The target is a Cro/CI family transcriptional regulator from Pseudomonas. Its binding site is built from helices and adjoining loops, and mixes hydrophobic side chains with polar and charged ones.

Target sequence: MTVDQAAVFFGGKKRLAAALGLTPAAISMWGDSVPFLRQCQIQVISGGQLRADVDGRETKSSADLEEIVPPISQPDQANKPAGDPSSTEVPA

The starting design is a 90-residue minibinder with three helices: SNSSSEALAEAELEAKIKEVRSELKVLLDLIKKGAFPLPILAEIVRDVRKEIEELAKKYKNSSARARRRIRQLKKLYREVVREYKKAKAQ

Here is the predicted structure of the unmutated complex.
């Protein structure tokens, strides 16, 4: 779907932004096309009246997401303390 | 002499972090609702992962605050992946 289609459905870009929990500035940064995730969000809140463009995406099956998750719980390095060390060796 | 350049860089980072956080929350909700086929959701998860990796690369030599905020995005991303795997196991 296009930004114009979504805006017409919601009664303007301001109302579109409010429906998505975004600012109008965030909508303006999209250009002509609604980002795919936002299309999916819009499909849900429109009760299916607006539809995400899923063409060509459905054939990408099944990726393993384990490979794409960076390990957050690794550790113990500089990130252990609540305050990251401010040891910048070089004051600019 | 680029205090307006620094302010622009911080504003861009803040805007991007807020955007990615919003995307992760929406994606988490879509997964929990079963609103789309899992392959569609997986593609979105991969796209958001790429955004986070790009932020982490772009700001790896930035302030401790900026790196901490990116780590918070990674934590939320991990929650999204956990919910995806939970949905896939059903």
């Amino acid at each position: 779907m296009t930004v114009d289609q979504a805006a017409v459905f919601f009664g303007g870009k301001k109302r579109l932004a409010a429906a998505l929990g975004l600012t109008p500035a965030a909508i303006s940064m999209w250009g002509d096309s609604v980002p795919f995730l936002r299309q999916c969000q819009i499909q849900v809140i429109s009760g299916g009246q607006l539809r995400a463009d899923v063409d060509g995406r459905e054939t990408k099956s099944s990726a393993d997401l384990e490979e794409i998750v960076p390990p957050i719980s690794q550790p113990d390095q500089a990130n252990k303390p609540a305050g990251d060390p401010s040891s910048t060796e070089v004051p600019a | 002499s680029n205090s307006s350049s620094e302010a622009l860089a911080e504003a861009e980072l803040e805007a991007k972090i807020k955007e990615v956080r919003s995307e992760l929350k929406v994606l988490l909700d879509l997964i929990k609702k079963g609103a789309f086929p899992l392959p569609i959701l997986a593609e979105i998860v991969r796209d958001v992962r790429k955004e986070i990796e790009e932020l982490a690369k772009k700001y790896k030599n930035s302030s401790a605050r900026a790196r901490r905020r990116i780590r918070q995005l990674k934590k939320l991303y991990r929650e999204v992946v956990r919910e995806y795997k939970k949905a896939k196991a059903q």

All structures and effects on binding described here are inferred by computation, and none has been measured. At the start, the binder's first helix lies against target Leu37, Arg38, Cys40 and Gln41. Its second helix reaches from target Phe36 and Arg57 to Ile68, and its third meets the target between Leu65 and Ile72. Each step makes one or more substitutions in the parent, meaning the best design so far, and is judged against it. Substitutions carry forward only if the variant ranks higher.

Step 1 is p.Leu30Phe/p.Ile40Thr/p.Ile44Leu. Binder Leu30, on the first helix, touches target Cys40. On the second, Ile40 sits among target Phe36, Val54, Arg57 and Glu58, and Ile44 meets target Phe36 and Leu37. The variant ranks lower. The binder moves, and although Phe30 and Leu44 reach more of the target, Thr40 retains only target Phe36. A small polar residue may cover this patch poorly, but its effect is not isolated.

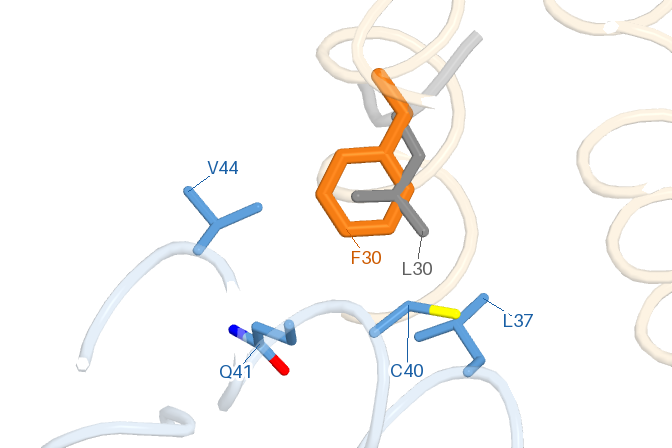
The p.Leu30Phe site, with the old side chain in gray, the new one in orange, and target Leu37, Cys40, Gln41 and Val44 in blue. Throughout, dashed lines are the polar contacts of just the one model drawn; only those that persist from model to model count as bonds in the text.

Step 2 makes p.Glu23Asn on the first helix, where the glutamate rests against target Leu37. This design ranks below the parent. Asn23 keeps that contact and hydrogen bonds to target Arg38, but the binder resettles, parting its Pro39 from target Ser61 and its Ile40 from target Arg57. The new bond may come at the expense of the overall fit.

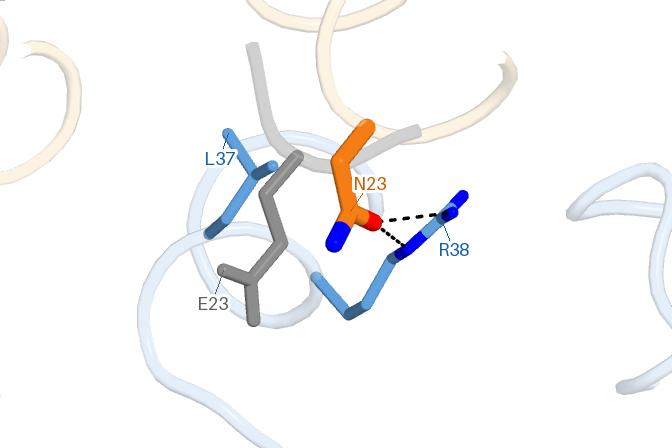
Binder p.Glu23Asn beside target Leu37 and Arg38.

Step 3 combines p.Phe36Met/p.Glu43Leu/p.Ile44Leu. The binder's own Phe36, in the loop after the first helix, touches target Cys40 and Gln43. Binder Glu43 forms a salt bridge with target Arg57, and Ile44 lies on target Phe36 and Leu37. The ranking is essentially unchanged. Met36 keeps only target Cys40, Leu43 trades the salt bridge for nonpolar contact with target Phe36 and Arg57, and Leu44 adds target Cys40, so gains may offset losses. The contacts lost in step 2 disappear here too, which makes them an incomplete explanation of that result.

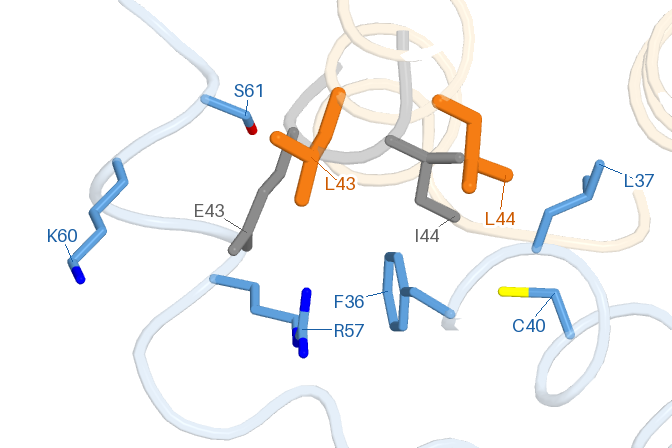
Binder p.Ile44Leu and p.Glu43Leu, with target residues including Phe36, Leu37, Cys40 and Arg57.

In step 4 the substitutions are p.Leu27Asp/p.Glu43Gly/p.Arg78Met, one on each helix. Binder Leu27 grazes target Leu37, Glu43 pairs with target Arg57, and Arg78 leans on target Ile72. The variant ranks about level with the parent. Asp27 meets target Leu37, Gly43 leaves the interface, and Met78 only brushes target Ile72. In the altered pose, binder Asp47 takes over the salt bridge to target Arg57, which may compensate for the missing glutamate.

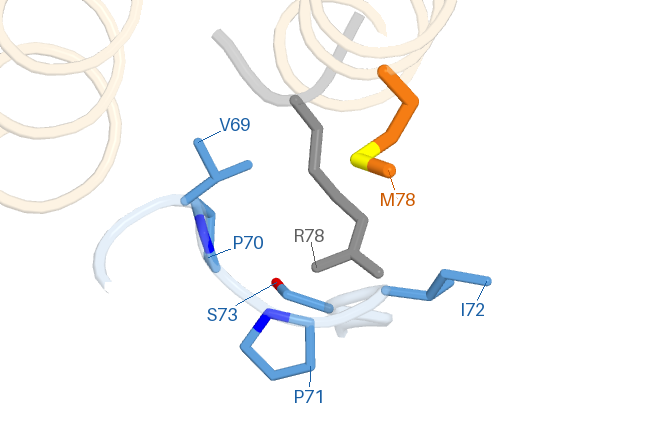
Binder p.Arg78Met near the target stretch from Val69 to Ser73.

Step 5, p.Tyr59Phe, removes a hydroxyl from a second-helix residue that has no lasting contact with the target. The rank holds steady. The binder's placement changes, but Phe59 also stays clear of the target, so the hydroxyl probably matters little to the interface.

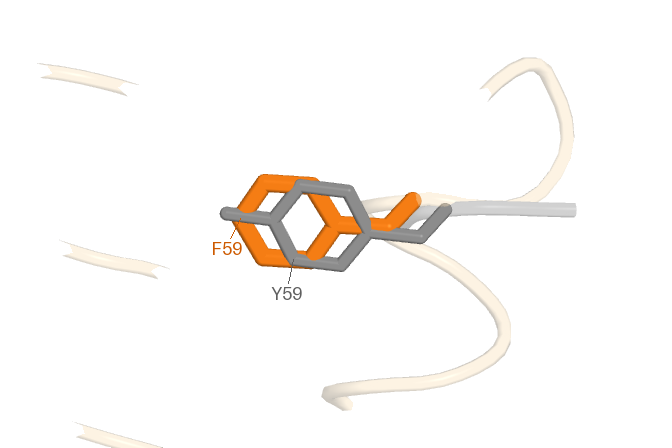
Binder p.Tyr59Phe, with the old binder overlaid on the new pose and no target residue near enough to draw.

Step 6 brings p.Glu23Asp/p.Lys74Arg/p.Lys75Arg. Binder Glu23 touches target Leu37; on the third helix, Lys74 touches target Ile72 and Lys75 has no regular partner. The result ranks lower. Asp23 gains a salt bridge to target Arg38, but Arg74 loses target Ile72, and the binder moves, shedding the same Pro39 and Ile40 contacts as in step 2. Every charge is conserved, so side-chain length and shape are likely involved, though no one substitution can be blamed.

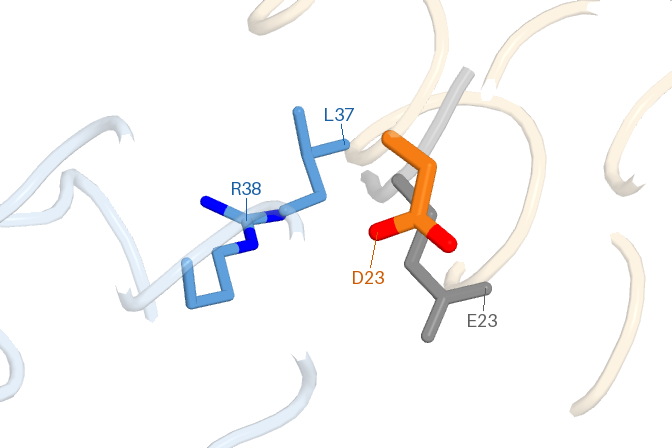
Binder p.Glu23Asp next to target Leu37 and Arg38.

Step 7 alters the third helix with p.Ala64Leu/p.Arg68Glu/p.Tyr84Glu. Of the old residues, only Tyr84 engages the target, at Leu65. This variant falls below the parent. Glu84 lies against target Ile68 instead, while binder Arg46 loses that same residue and binder Ile40 loses target Arg57. A carboxylate is a poorer partner for leucine than an aromatic ring is, which may contribute alongside the other two substitutions.

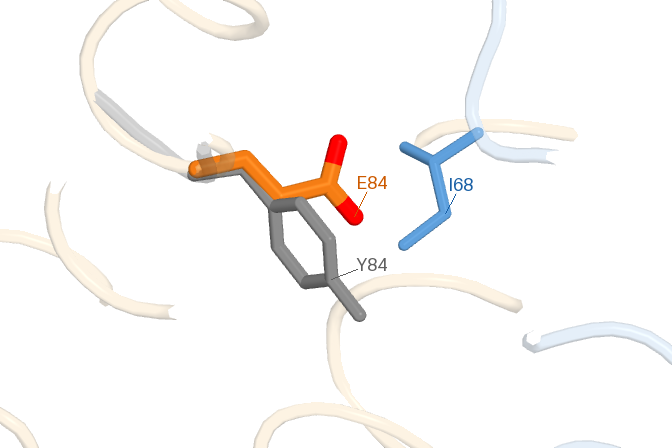
Binder p.Tyr84Glu and target Ile68, with the old binder overlaid on the new pose.

Step 8 is p.Ala11Arg, early in the first helix and outside the interface. Variant and parent rank about alike. Arg11 finds no partner on the target, which probably explains the indifference. Binder Pro39 and Arg46 let go of target Ser61 and Ile68, respectively, without evident cost.

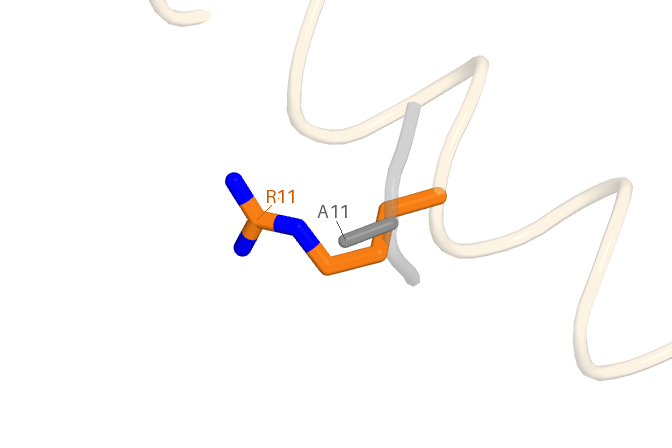
Binder p.Ala11Arg, with no target residue within drawing distance.

Step 9 introduces p.Glu19Tyr/p.Ala35Leu/p.Ala87Val. Binder Glu19, on the first helix, skims target Arg38; Ala35, in the loop, just reaches target Val44; and Ala87, on the third helix, is unengaged. The design ranks higher and becomes the parent, with all three substitutions carried forward. In an adjusted pose, Tyr19 lies against target Leu22 and Ala26 and hydrogen bonds to target Trp30. Tyrosine suits such a spot, offering a ring to the nonpolar side chains and a hydroxyl for hydrogen bonding. Leu35 and Val87 contact the target little more than their predecessors did, so Tyr19 offers a plausible explanation, but the gain belongs to the three together.

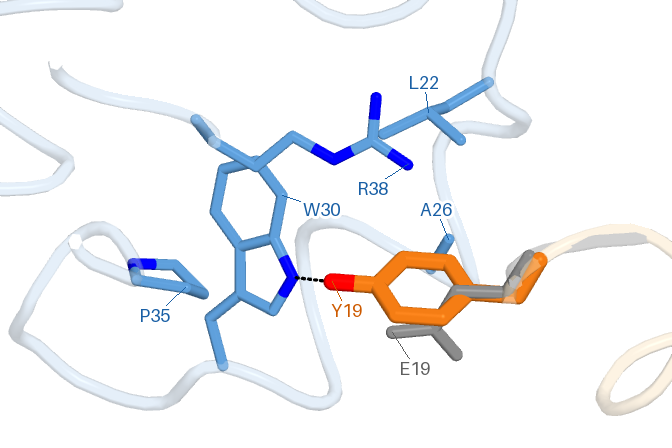
Binder p.Glu19Tyr among target Leu22, Ala26, Trp30, Pro35 and Arg38, with the old binder overlaid on the new pose.

Step 10 applies p.Leu30Glu/p.Ala42Leu/p.Ile44Leu. Binder Leu30 covers target Cys40, Ala42 on the second helix has no stable partner, and Ile44 meets target Phe36 and Leu37. The combination ranks lower. Leu42 reaches target Leu65 and Ile68 and Leu44 adds target Cys40, but Glu30 makes only glancing contacts, and binder Lys33 loses target Val44. Placing a charge by the largely nonpolar target Cys40 and Val44 may outweigh the added packing.

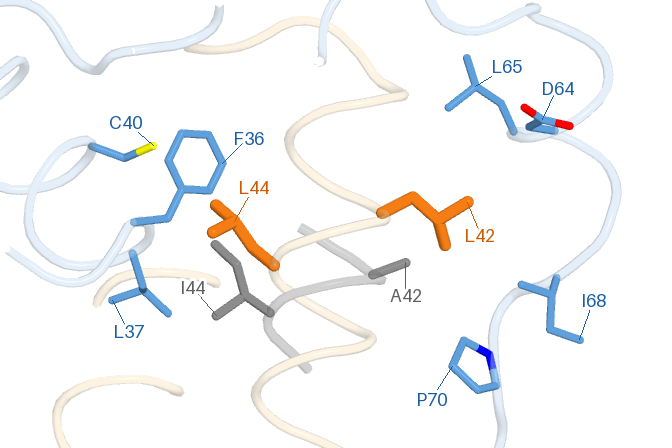
Binder p.Ile44Leu and p.Ala42Leu, with target residues including Phe36, Leu37, Cys40, Leu65 and Ile68.

Step 11, p.Tyr19Trp, replaces the tyrosine that touches target Leu22 and Ala26 and bonds to target Trp30. The variant ranks far lower. Trp19 contacts target Leu22 and Arg38 in a changed pose, without the Ala26 contact or the hydrogen bond. Because this substitution is made alone, it shows that position 19 matters. An aromatic ring is apparently insufficient, and tyrosine's size and hydroxyl probably provide the fit.

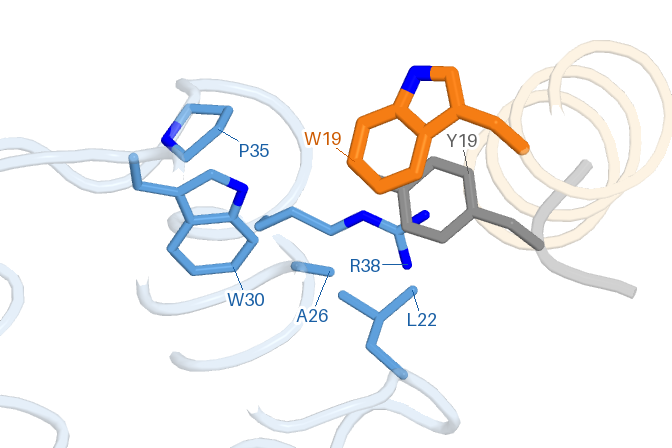
Binder p.Tyr19Trp with target Leu22, Ala26, Trp30, Pro35 and Arg38.

Step 12 is p.Ile44Phe/p.Arg71Tyr/p.Val81Ala. Binder Ile44 sits on target Phe36 and Leu37, while Arg71 and Val81, on the third helix, make no consistent contact. The ranking drops sharply. Phe44 extends to target Cys40, and Tyr71 and Ala81 graze target Lys80 and Val69, but the binder is displaced and its Ile40 loses target Glu58. The ring may be too bulky for position 44, although the third-helix changes could also contribute.

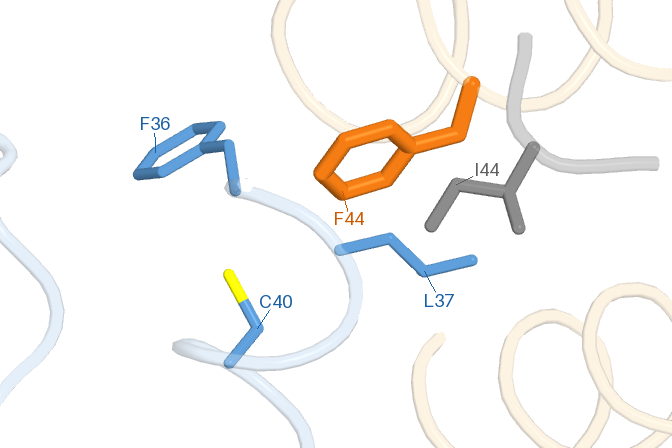
Binder p.Ile44Phe facing target Phe36, Leu37 and Cys40.

Step 13 makes p.Ile44Trp/p.Tyr77Trp/p.Tyr84Gln. Binder Ile44 again starts on target Phe36 and Leu37, and neither third-helix tyrosine holds a steady contact in this parent. The design ranks far below it. Trp44 touches the same target residues from a different pose, and Trp77 and Gln84 remain unengaged. The contacts alone do not explain the drop, but crowding at position 44 would fit both this step and step 12.

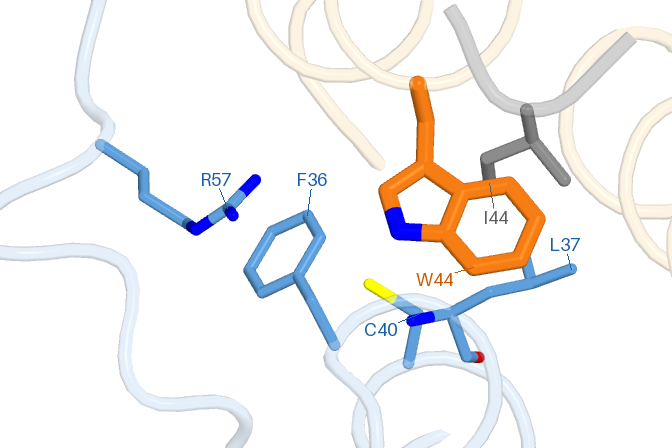
Binder p.Ile44Trp with target Phe36, Leu37, Cys40 and Arg57.

Step 14 tests p.Ile44Leu alone, at the same contact with target Phe36 and Leu37. There is no appreciable change in rank. Leu44 keeps both partners, while the binder's Glu43 settles against target Phe36 and Arg57 and its Tyr19 slips off target Ala26. An aliphatic side chain of equal size seems acceptable, which suggests that the declines in steps 1 and 10 arise from the accompanying substitutions.

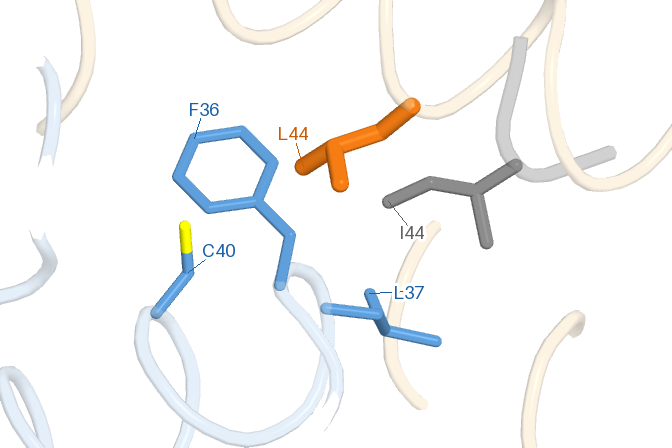
Binder p.Ile44Leu against target Phe36, Leu37 and Cys40.

Step 15 makes p.Glu23Asn in the current parent, where the glutamate still touches target Leu37. The variant ranks higher and takes over as parent. As in step 2, Asn23 keeps that contact and hydrogen bonds to target Arg38. This time the accompanying movement brings binder Glu43 against target Arg57, and binder Arg49 and Tyr77 against target Ile68, though binder Leu27 leaves target Leu37. One substitution thus has opposite effects in two backgrounds. Perhaps the step 9 substitutions, which include Tyr19 one helical turn away, position the binder so that the bond agrees with the rest of the interface.

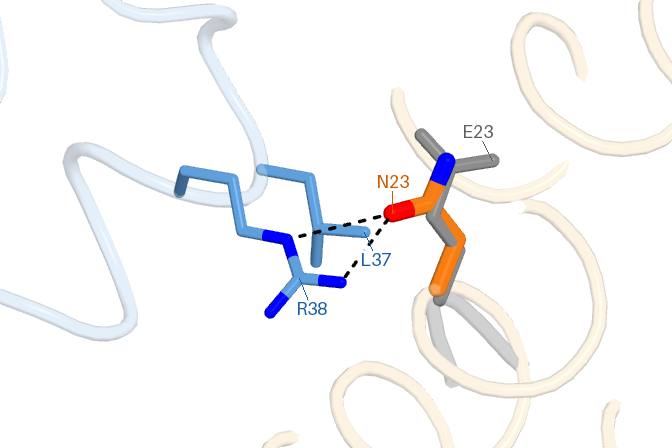
Binder p.Glu23Asn with target Leu37 and Arg38, the old binder overlaid on the new pose.

Step 16, p.Tyr77Trp, enlarges a third-helix ring that now rests on target Ile68. The two designs rank roughly together. Trp77 only brushes target Val69, and binder Leu30 loses target Cys40, while binder Lys88 gains a salt bridge to target Glu66. These changes may cancel out.

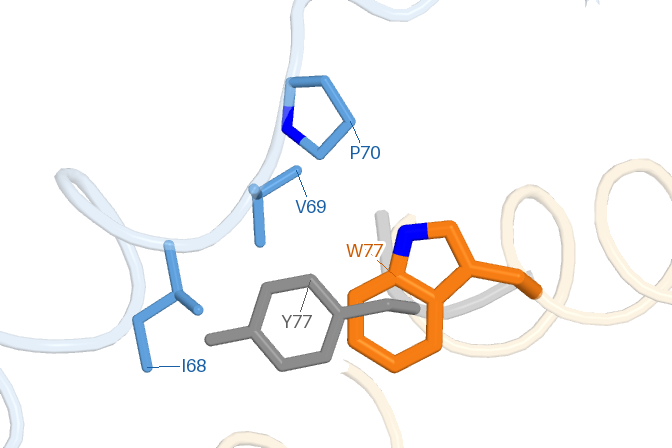
Binder p.Tyr77Trp near target Ile68, Val69 and Pro70.

Step 17 combines p.Phe36Met/p.Glu43Leu/p.Tyr84Arg. Binder Phe36 spans target Cys40, Gln43 and Val44, Glu43 pairs with target Arg57, and Tyr84 touches target Leu65. This variant ranks much lower. Met36 retains only target Cys40, Leu43 cannot form the salt bridge, and Arg84 merely skims target Asp64. As the binder moves, its Lys33 and Arg49 also lose their packing against target Val44 and Ile68. Loosening several regions at once probably explains the fall. The first two substitutions are tolerated in step 3, but with a different parent and companion, so Arg84 cannot be singled out.

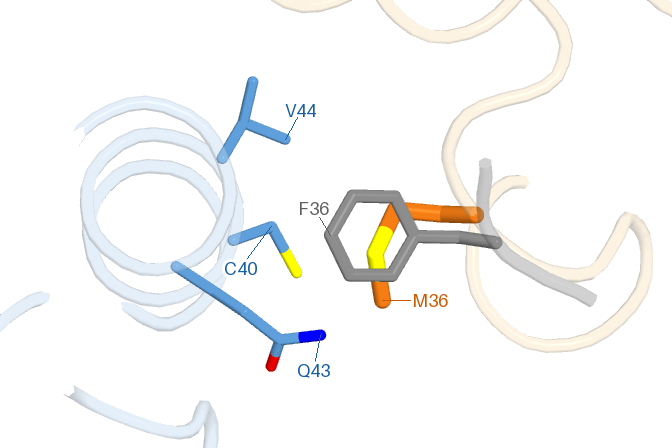
Binder p.Phe36Met beside target Cys40, Gln43 and Val44.

Step 18 is p.Gln72Glu, at a third-helix position that does not engage the target. The rank stays about where it was. Glu72 also remains outside the interface, the likely reason it matters little, even though binder Tyr77 and Val81 pick up target Ile72 and Val69.

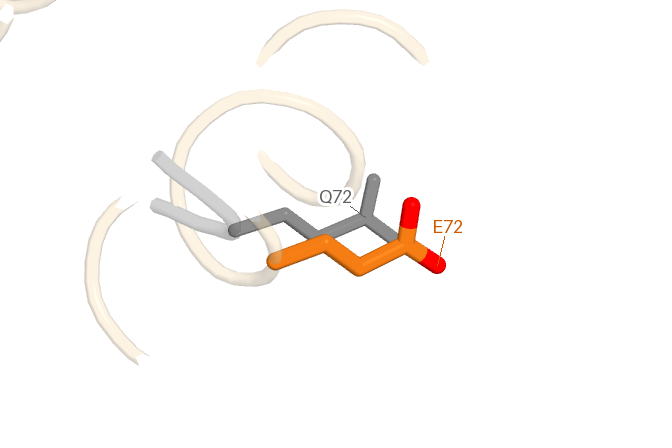
Binder p.Gln72Glu, with no target residue close enough to show.

The best design overall comes from step 15 and carries p.Glu19Tyr/p.Glu23Asn/p.Ala35Leu/p.Ala87Val. It ranks far higher than the starting design, and its interface is predicted with confidence.

Final sequence: SNSSSEALAEAELEAKIKYVRSNLKVLLDLIKKGLFPLPILAEIVRDVRKEIEELAKKYKNSSARARRRIRQLKKLYREVVREYKKVKAQ

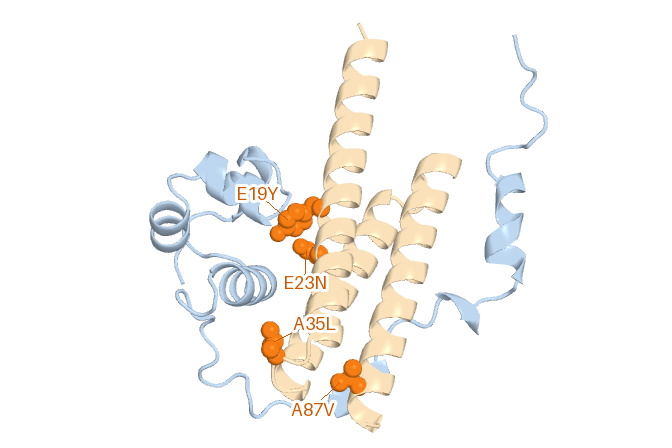
The whole final complex, with the target in pale blue, the binder in pale orange, and side chains that differ from the start as orange spheres.

For this target, the predictions favor a first helix with tyrosine at position 19, lying against target Leu22 and Ala26 and hydrogen bonding to target Trp30. They favor asparagine at binder position 23, joining Ser22 in bonding to target Arg38, but only with the step 9 substitutions in place. The modelled hydrophobic center uses binder Val26, Leu30, Leu35 and Phe36 along the target helix from Leu37 to Val44, with binder Ile40 and Ile44 over target Phe36. Leucine serves about as well as isoleucine at binder position 44. Binder Glu43 supplies an acidic partner for target Arg57, though it is replaceable in some combinations, and binder Val45, Tyr77, Val81 and Tyr84 give nonpolar cover to target Leu65 and Ile68.

The clearest thing to avoid, by these predictions, is tryptophan at binder position 19. Evidence from combined substitutions also argues, less firmly, against aromatic bulk at binder position 44, a charge at 30, a small polar residue at 40, and charged or polar replacements for Tyr84. Single substitutions away from the interface leave predicted binding about the same.